Client: How does this 84-residue minibinder sit on its target, a UBC core domain-containing protein from Mesangiospermae?

Target: MNYDILVVVCTFKLTLQFTEDYPNKPPTVRFVSRMFHPNIYADGSICLDILQNQWSPIYDVAAILTSIQSLLCDPNPNSPANSEAARLFSENKREYNRRVREIVEQSWTAD

Starting design: PLKPVKKLMKKYKNYEAEIGPSPKGGGGPQIVMNVEPKDPEKALREVREAKAEVEQMPDSDPAKHNWLSLLNMMERSALRKLAQ

The predicted pose of the binder on its target:
């Protein structure tokens, strides 16, 4: 089971913090749910260009969240935040998907 | 220029969002306002006041769309809390 299926049946929680400079600057976005993904740091921070140096005031909150959902399904090999996840995604997709499922199932029981 | 929006942002500093299926709505990501509802009707009025001010902005200002998108999500969140 991969993130394509998981986003249909599971809820992933995030926090957003806005500053007075929004929408000139992006909000700070972090996953609360424990994640295993090439572009998500252990602290829940997200390595995504539109939240960093490719931000534009054209992006609204819905676009931000949609881009994050797309990132879950399509990792960016050029922005590794979790090297083990990135390696498995490129070299052993079946094991990657198993690790993703294991983490999600642990979050259901560890609450 | 957006006093009601800035006041609202100071009062509700941390926002939660969800990606995946919504308990009440079909697909797509959404914002859930992370507020303890002491007075959810007051929160709804504050959001609607901010929306009225943002609606007066020129349509060519990209900030208008950004703020309306956020405020619409906050309004939906407040309405869900009132229905509980």
């Amino acid at each position: 089971m991969n993130y394509d299926i998981l986003v249909v049946v599971c809820t992933f929680k995030l926090t957003l913090q806005f500053t007075e400079d929004y929408p000139n600057k992006p909000p700070t976005v972090r996953f609360v749910s424990r994640m295993f993904h090439p572009n998500i740091y252990a602290d829940g921070s997200i390595c995504l260009d539109i939240l960093q140096n490719q931000w534009s005031p054209i992006y609204d909150v819905a676009a931000i969240l949609t881009s994050i959902q797309s990132l879950l399904c399509d990792p960016n090999p050029n922005s590794p935040a979790n090297s083990e996840a990135a390696r498995l995604f490129s070299e052993n997709k079946r094991e990657y998907n198993r690790r993703v499922r294991e983490i999600v199932e642990q979050s259901w029981t560890a609450d | 220029p957006l006093k009601p929006v800035k006041k609202l942002m100071k009062k509700y500093k941390n926002y939660e969002a969800e990606i995946g299926p919504s308990p009440k709505g079909g697909g797509g990501p959404q914002i859930v306002m992370n507020v303890e509802p002491k007075d959810p009707e007051k929160a709804l009025r504050e959001v609607r006041e901010a929306k009225a001010e943002v609606e007066q902005m020129p349509d060519s200002d990209p900030a208008k769309h950004n703020w309306l998108s956020l405020l619409n999500m906050m309004e939906r969140s407040a309405l869900r809390k009132l229905a509980q």

Consultant: Its first strand pairs with the target's backbone at Phe12, Leu14 and Leu16, while its third helix lies against target Phe18, Tyr22, Pro23 and the stretch around Asp60. Every structure and outcome here is predicted, not measured.

Client: What does Glu18Phe do? The binder's glutamate rests against target Thr11.

Consultant: By the model, binding is about as likely as before. The ring keeps that contact and reaches target Lys13, to no evident benefit.

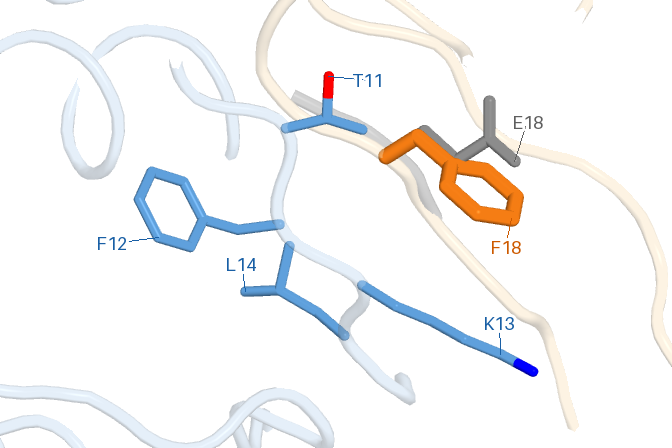
Glu18Phe, with the old side chain gray, the new one orange, and target Thr11, Phe12, Lys13 and Leu14 blue. Throughout, dashed lines are the polar contacts of just the one model drawn; only those that persist from model to model count as bonds in the text.

Client: And Tyr15Leu? The tyrosine pairs with target Leu16 through its backbone and touches target Phe18.

Consultant: This mutant is more likely to bind, by the model, and becomes the running best. Both contacts persist, so perhaps a smaller, wholly nonpolar side chain fits more comfortably beside the target's ring.

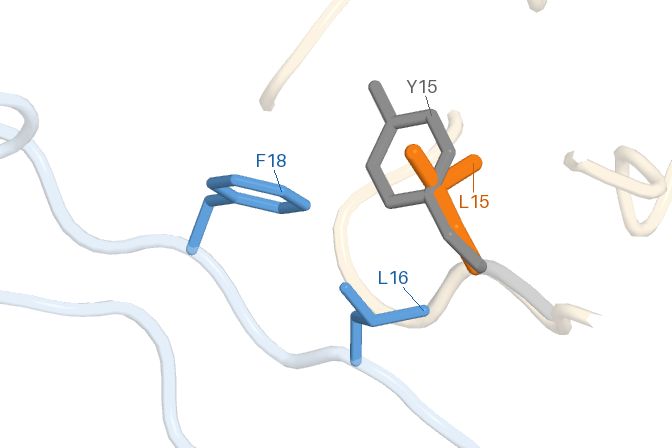
Tyr15Leu beside target Leu16 and Phe18.

Client: What about Pro58Ser, in a loop with no lasting target contact?

Consultant: The predicted chance of binding hardly moves, so proline stays. Serine makes no steady contact either.

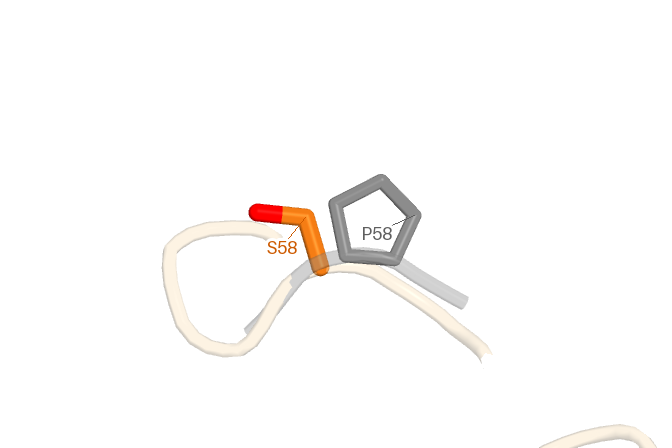
Pro58Ser, with no target residue near enough to draw.

Client: Ala17Thr/Leu70Trp? The alanine pairs with target Leu14 and touches Leu65; the leucine meets target Phe18 and Val61.

Consultant: The model makes binding far less likely. Threonine adds packing against target Leu14 and Leu16, while tryptophan keeps Phe18 but loses Val61. Extra bulk may shift the fit, though neither replacement can be blamed alone.

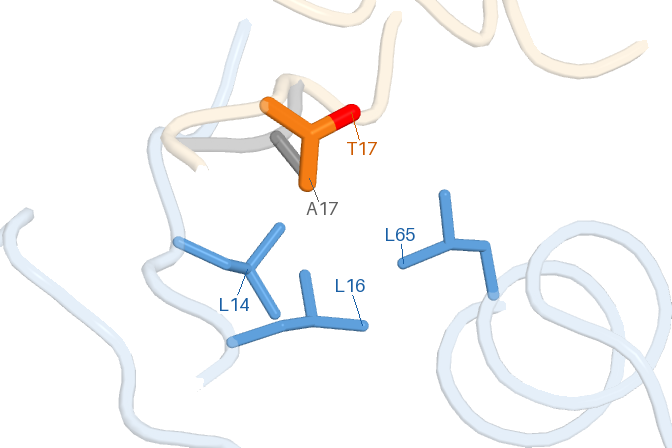
Ala17Thr among target Leu14, Leu16 and Leu65.

Client: How does Asn66Asp fare? The asparagine nestles against target Tyr22, Pro23 and Asp60, hydrogen-bonding to the backbone of Pro57.

Consultant: It is far less likely to bind, by the model, and no reliable pose emerges. Aspartate cannot donate that hydrogen bond, and its charge probably repels target Asp60.

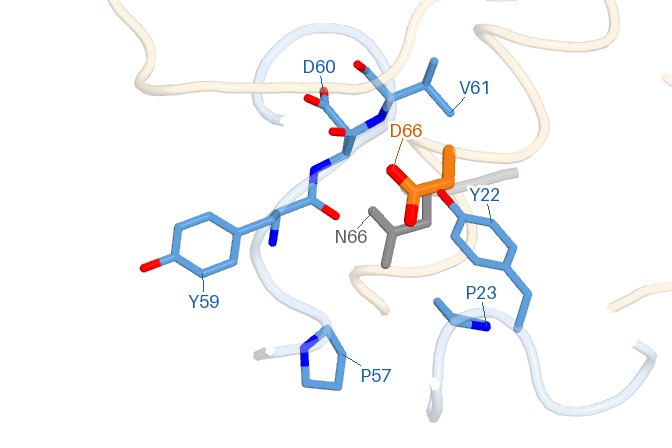
Asn66Asp laid onto the earlier pose, near target Tyr22, Pro23, Pro57 and Asp60.

Client: Gly20Leu? This loop glycine only grazes target Val7, Cys10 and Gln69.

Consultant: Predicted binding becomes far less likely, with no trustworthy placement. There may be no room for leucine, or the loop may need glycine's backbone freedom.

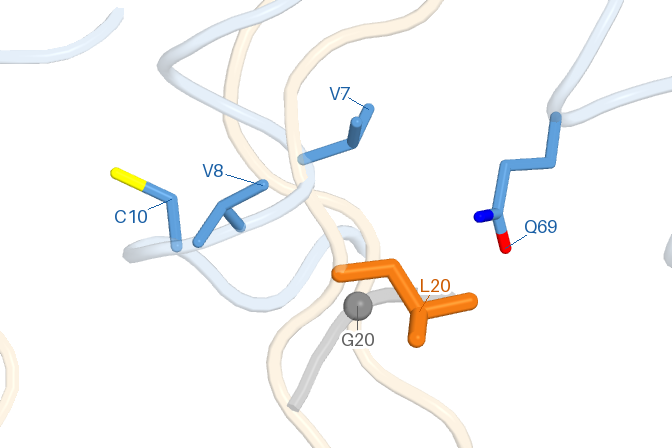
Gly20Leu laid onto the earlier pose, near target Val7, Val8, Cys10 and Gln69.

Client: What of Asn66Phe, at the asparagine that bonds to target Pro57?

Consultant: By the model, this mutant is far less likely to bind. The ring touches target Tyr22, Pro23, Pro57 and Ile58, but the hydrogen bond and the Asp60 contact disappear. Together with the aspartate result, that suggests the site needs a neutral hydrogen-bond donor.

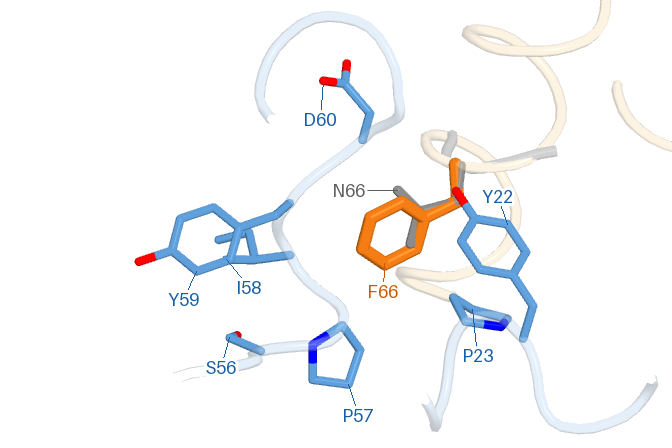
Asn66Phe among target Tyr22, Pro23, Pro57, Ile58 and Asp60.

Client: Pro29Asn, where the loop proline leans on target Leu65?

Consultant: The modelled likelihood of binding is much the same. Asparagine keeps the contact and hydrogen-bonds to target Gln69, perhaps only trading away a bond to water.

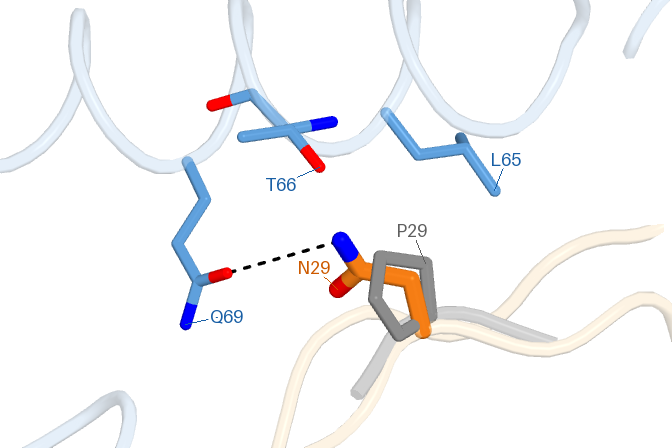
Pro29Asn beside target Leu65, Thr66 and Gln69.

Client: And Leu70Gln, at the helix position against target Phe18 and Val61?

Consultant: Binding is far less likely, by the model. Glutamine still meets Phe18, but both it and binder Ile31 lose Val61, and a new salt bridge from binder Lys10 to target Glu20 does not compensate. A polar amide probably suits this greasy patch poorly. The tryptophan-bearing mutant also loses Val61, so shape may matter too.

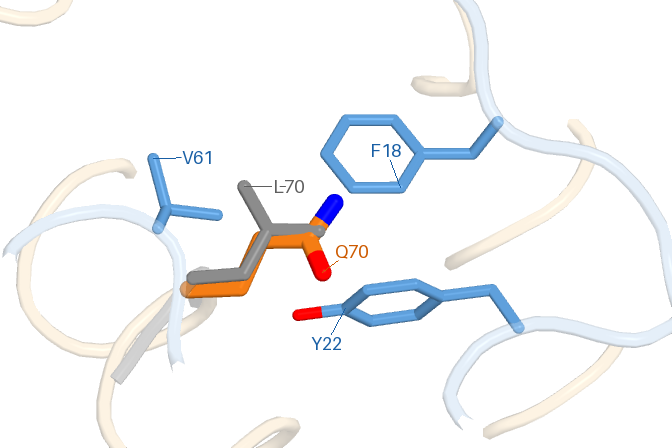
Leu70Gln near target Phe18, Tyr22 and Val61.

Client: Trp67Tyr? The tryptophan lies against target Tyr22.

Consultant: The model finds it about equally likely to bind. Tyrosine hydrogen-bonds to that residue's backbone and rests on target Pro23, so either aromatic seems to serve.

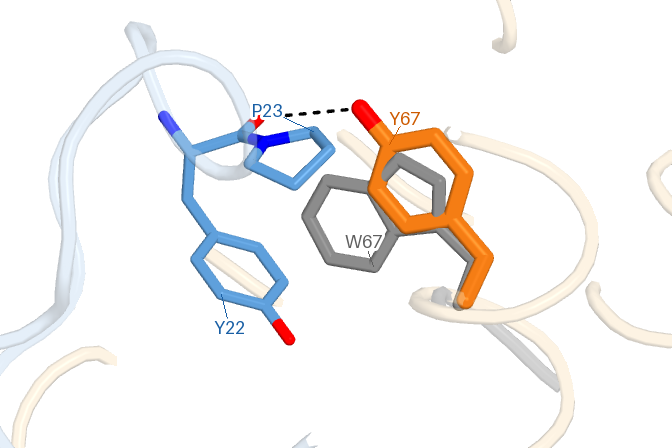
Trp67Tyr beside target Tyr22 and Pro23.

Client: What happens with Ala17Phe/Gly20Ala? The alanine sits by target Leu14 and Leu65, and the glycine skims target Val7, Cys10 and Gln69.

Consultant: The pair is predicted far less likely to bind and has no dependable pose. Both replacements enlarge small residues, so crowding at either site is plausible.

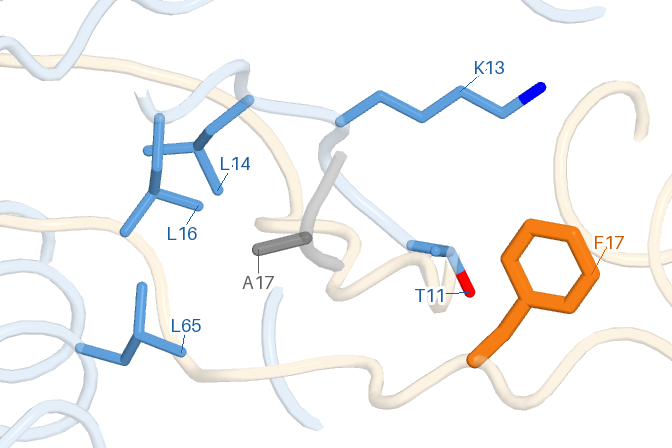
Ala17Phe laid onto the earlier pose, near target Leu14, Leu16 and Leu65.

Client: Then Ala17Leu alone, at that same spot against target Leu65?

Consultant: It is less likely to bind, by the model. Leucine preserves the backbone pairing and adds target Leu16, but binder Ile31 loses target Val61. A larger side chain may wedge the surfaces apart, which would also fit the threonine and phenylalanine mutants.

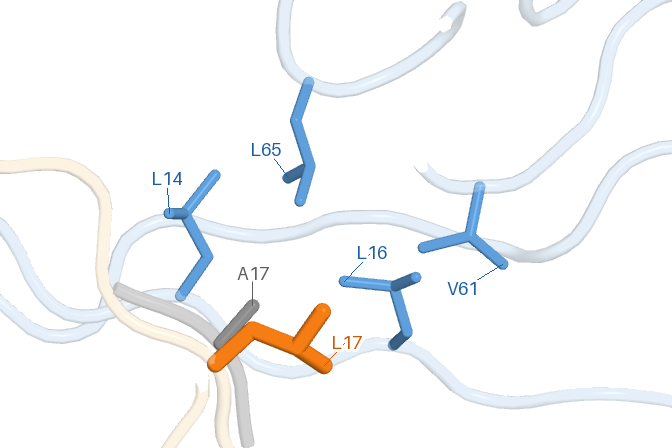
Ala17Leu among target Leu14, Leu16, Val61 and Leu65.

Client: Ile19Thr? The isoleucine pairs with the backbone of target Phe12 and tucks against Leu14, Ile68 and Gln69.

Consultant: The computed chance of binding falls steeply, and the binder cannot be placed with confidence. Threonine probably puts a hydroxyl where the target needs hydrocarbon.

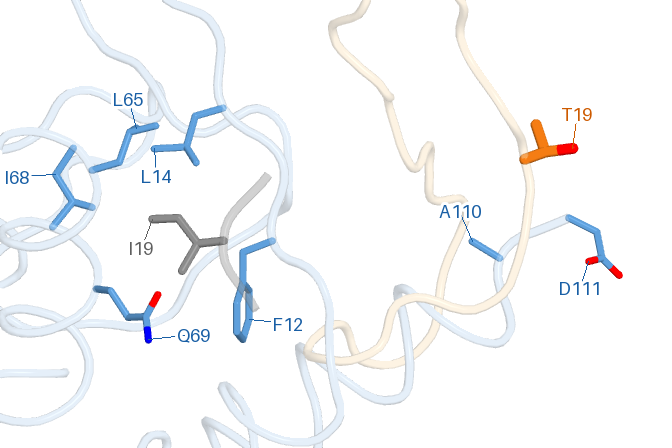
Ile19Thr laid onto the earlier pose, near target Phe12, Leu14, Ile68 and Gln69.

Client: How about Ile19Ser/His65Ser? That changes the same isoleucine and a histidine hydrogen-bonded to target Asp60.

Consultant: The model again makes binding far less likely, with no reliable pose. Losing the isoleucine could be enough, judging from threonine, so the histidine's share is unknown.

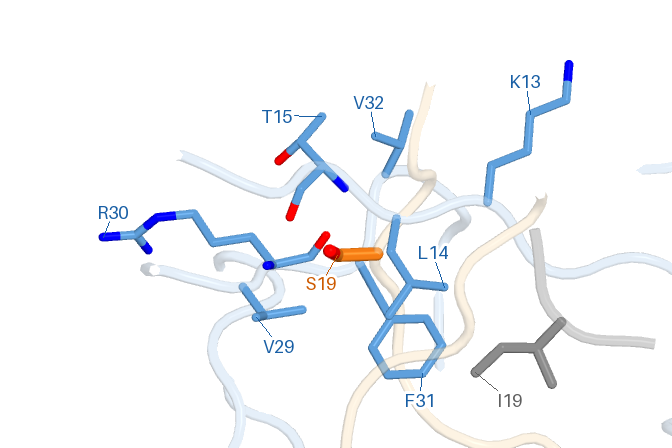
Ile19Ser laid onto the earlier pose, with target residues including Lys13, Leu14 and Thr15.

Client: And Ile19Val, in that pocket by target Leu14 and Ile68?

Consultant: Binding stays about as likely, by the model. Valine keeps the backbone pairing and touches target Phe12, Leu14 and Gln69. Since it resembles threonine in size and shape, nonpolar character appears to be what counts.

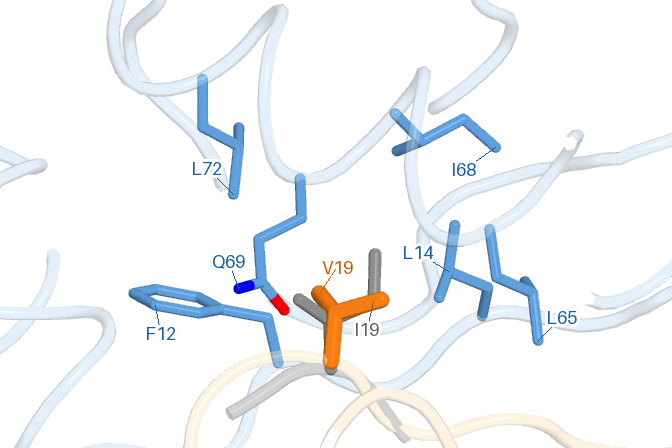
Ile19Val among target Phe12, Leu14, Ile68 and Gln69.

Client: Glu16His/Glu18Asp? The first glutamate brushes target Leu14, Thr15 and Leu16, and the second touches Thr11.

Consultant: This mutant is predicted neither more nor less likely to bind, so the running best still carries only Tyr15Leu. The contacts are unchanged, probably because both side chains point away from the strand's buried face.

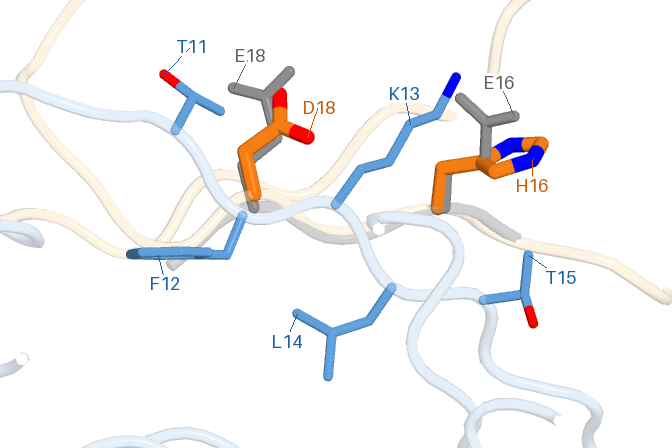
Glu16His/Glu18Asp alongside target Thr11 through Thr15.

Client: What does Pro40Val do, in the second helix, with no stable target contact?

Consultant: By the model, it is far more likely to bind, and it becomes the running best. Valine makes no steady contact either. Binder Lys13 gains a backbone hydrogen bond to target Phe18, but that also appears in neutral and poorer mutants, so the contacts do not explain the gain. Removing proline may help the binder's own fold.

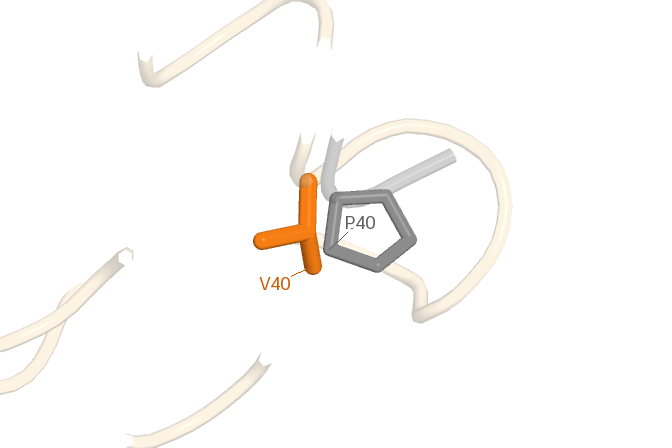
Pro40Val, with no target residue near enough to draw.

Client: Val5Leu/Pro58Ser? Neither the first-helix valine nor the loop proline holds a target contact.

Consultant: Binding is more likely, by the model, and both replacements join the running best. No new contact accounts for it. Pro58Ser alone makes little difference in the earlier design, which points toward leucine, perhaps through its greater helix preference, though Val5Leu is never tested alone.

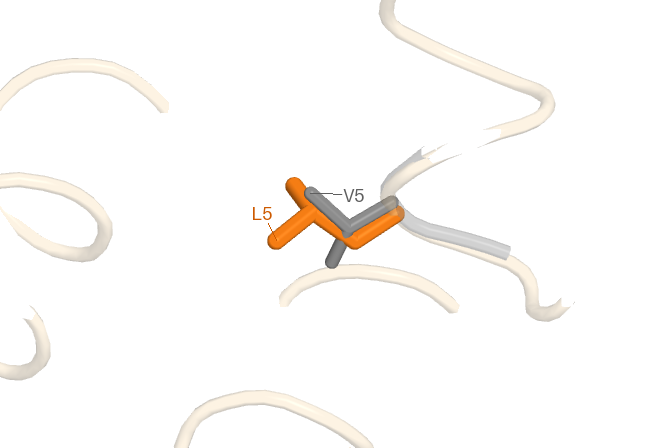
Val5Leu, with no target residue close enough to show.

Client: And Glu18Val, at the strand position touching target Thr11?

Consultant: The predicted likelihood of binding is essentially unchanged, so glutamate stays. Valine keeps the contact, while binder His65 loses its packing against target Asp60. Position 18 seems tolerant of varied chemistry.

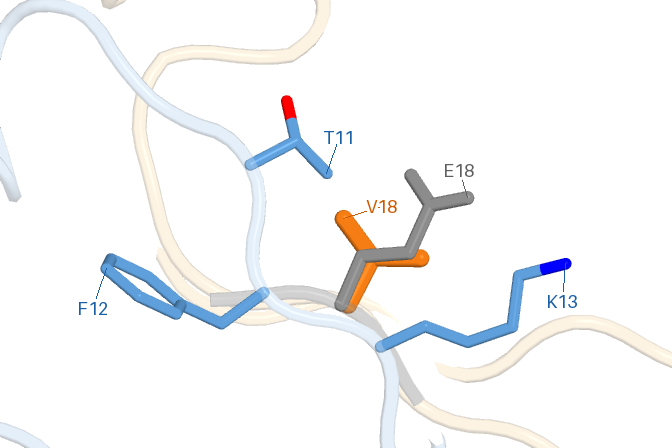
Glu18Val beside target Thr11, Phe12 and Lys13.

Client: Which design comes out best overall?

Consultant: The one carrying Val5Leu/Tyr15Leu/Pro40Val/Pro58Ser, which by the model is far more likely to bind than the start and has a confidently predicted interface.

Final design: PLKPLKKLMKKYKNLEAEIGPSPKGGGGPQIVMNVEPKDVEKALREVREAKAEVEQMSDSDPAKHNWLSLLNMMERSALRKLAQ

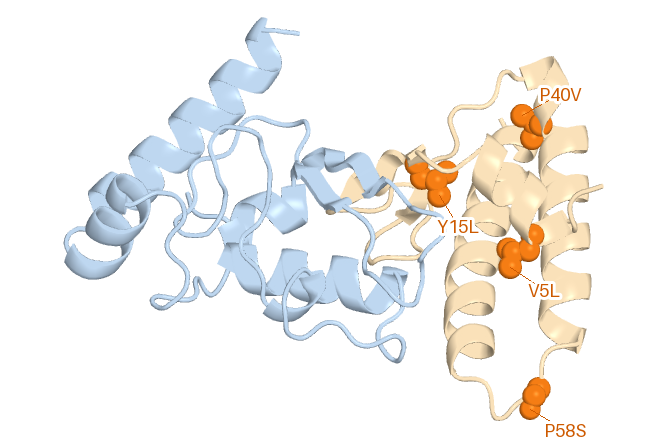
The final complex, target pale blue and binder pale orange, with side chains that differ from the start as orange spheres.

Client: So what does this target want from a binder?

Consultant: The predictions favor a strand paired along target Phe12 to Phe18, with leucine at binder position 15, a small alanine at 17, nonpolar isoleucine or valine at 19, and glycine just beyond at 20. On the binder's third helix, they favor asparagine at 66 to donate a hydrogen bond to the target's backbone, an aromatic at 67, and leucine at 70 bridging target Phe18 and Val61. Binder His65 and Ser69 bond to target Asp60, though their individual worth is untested.

Binder positions 16, 18 and 29 look permissive, and positions off the interface, such as 40, deserve attention. The predictions argue against added bulk at 17 or 20, polar side chains at 19 or 70, and an acid or a large ring at 66.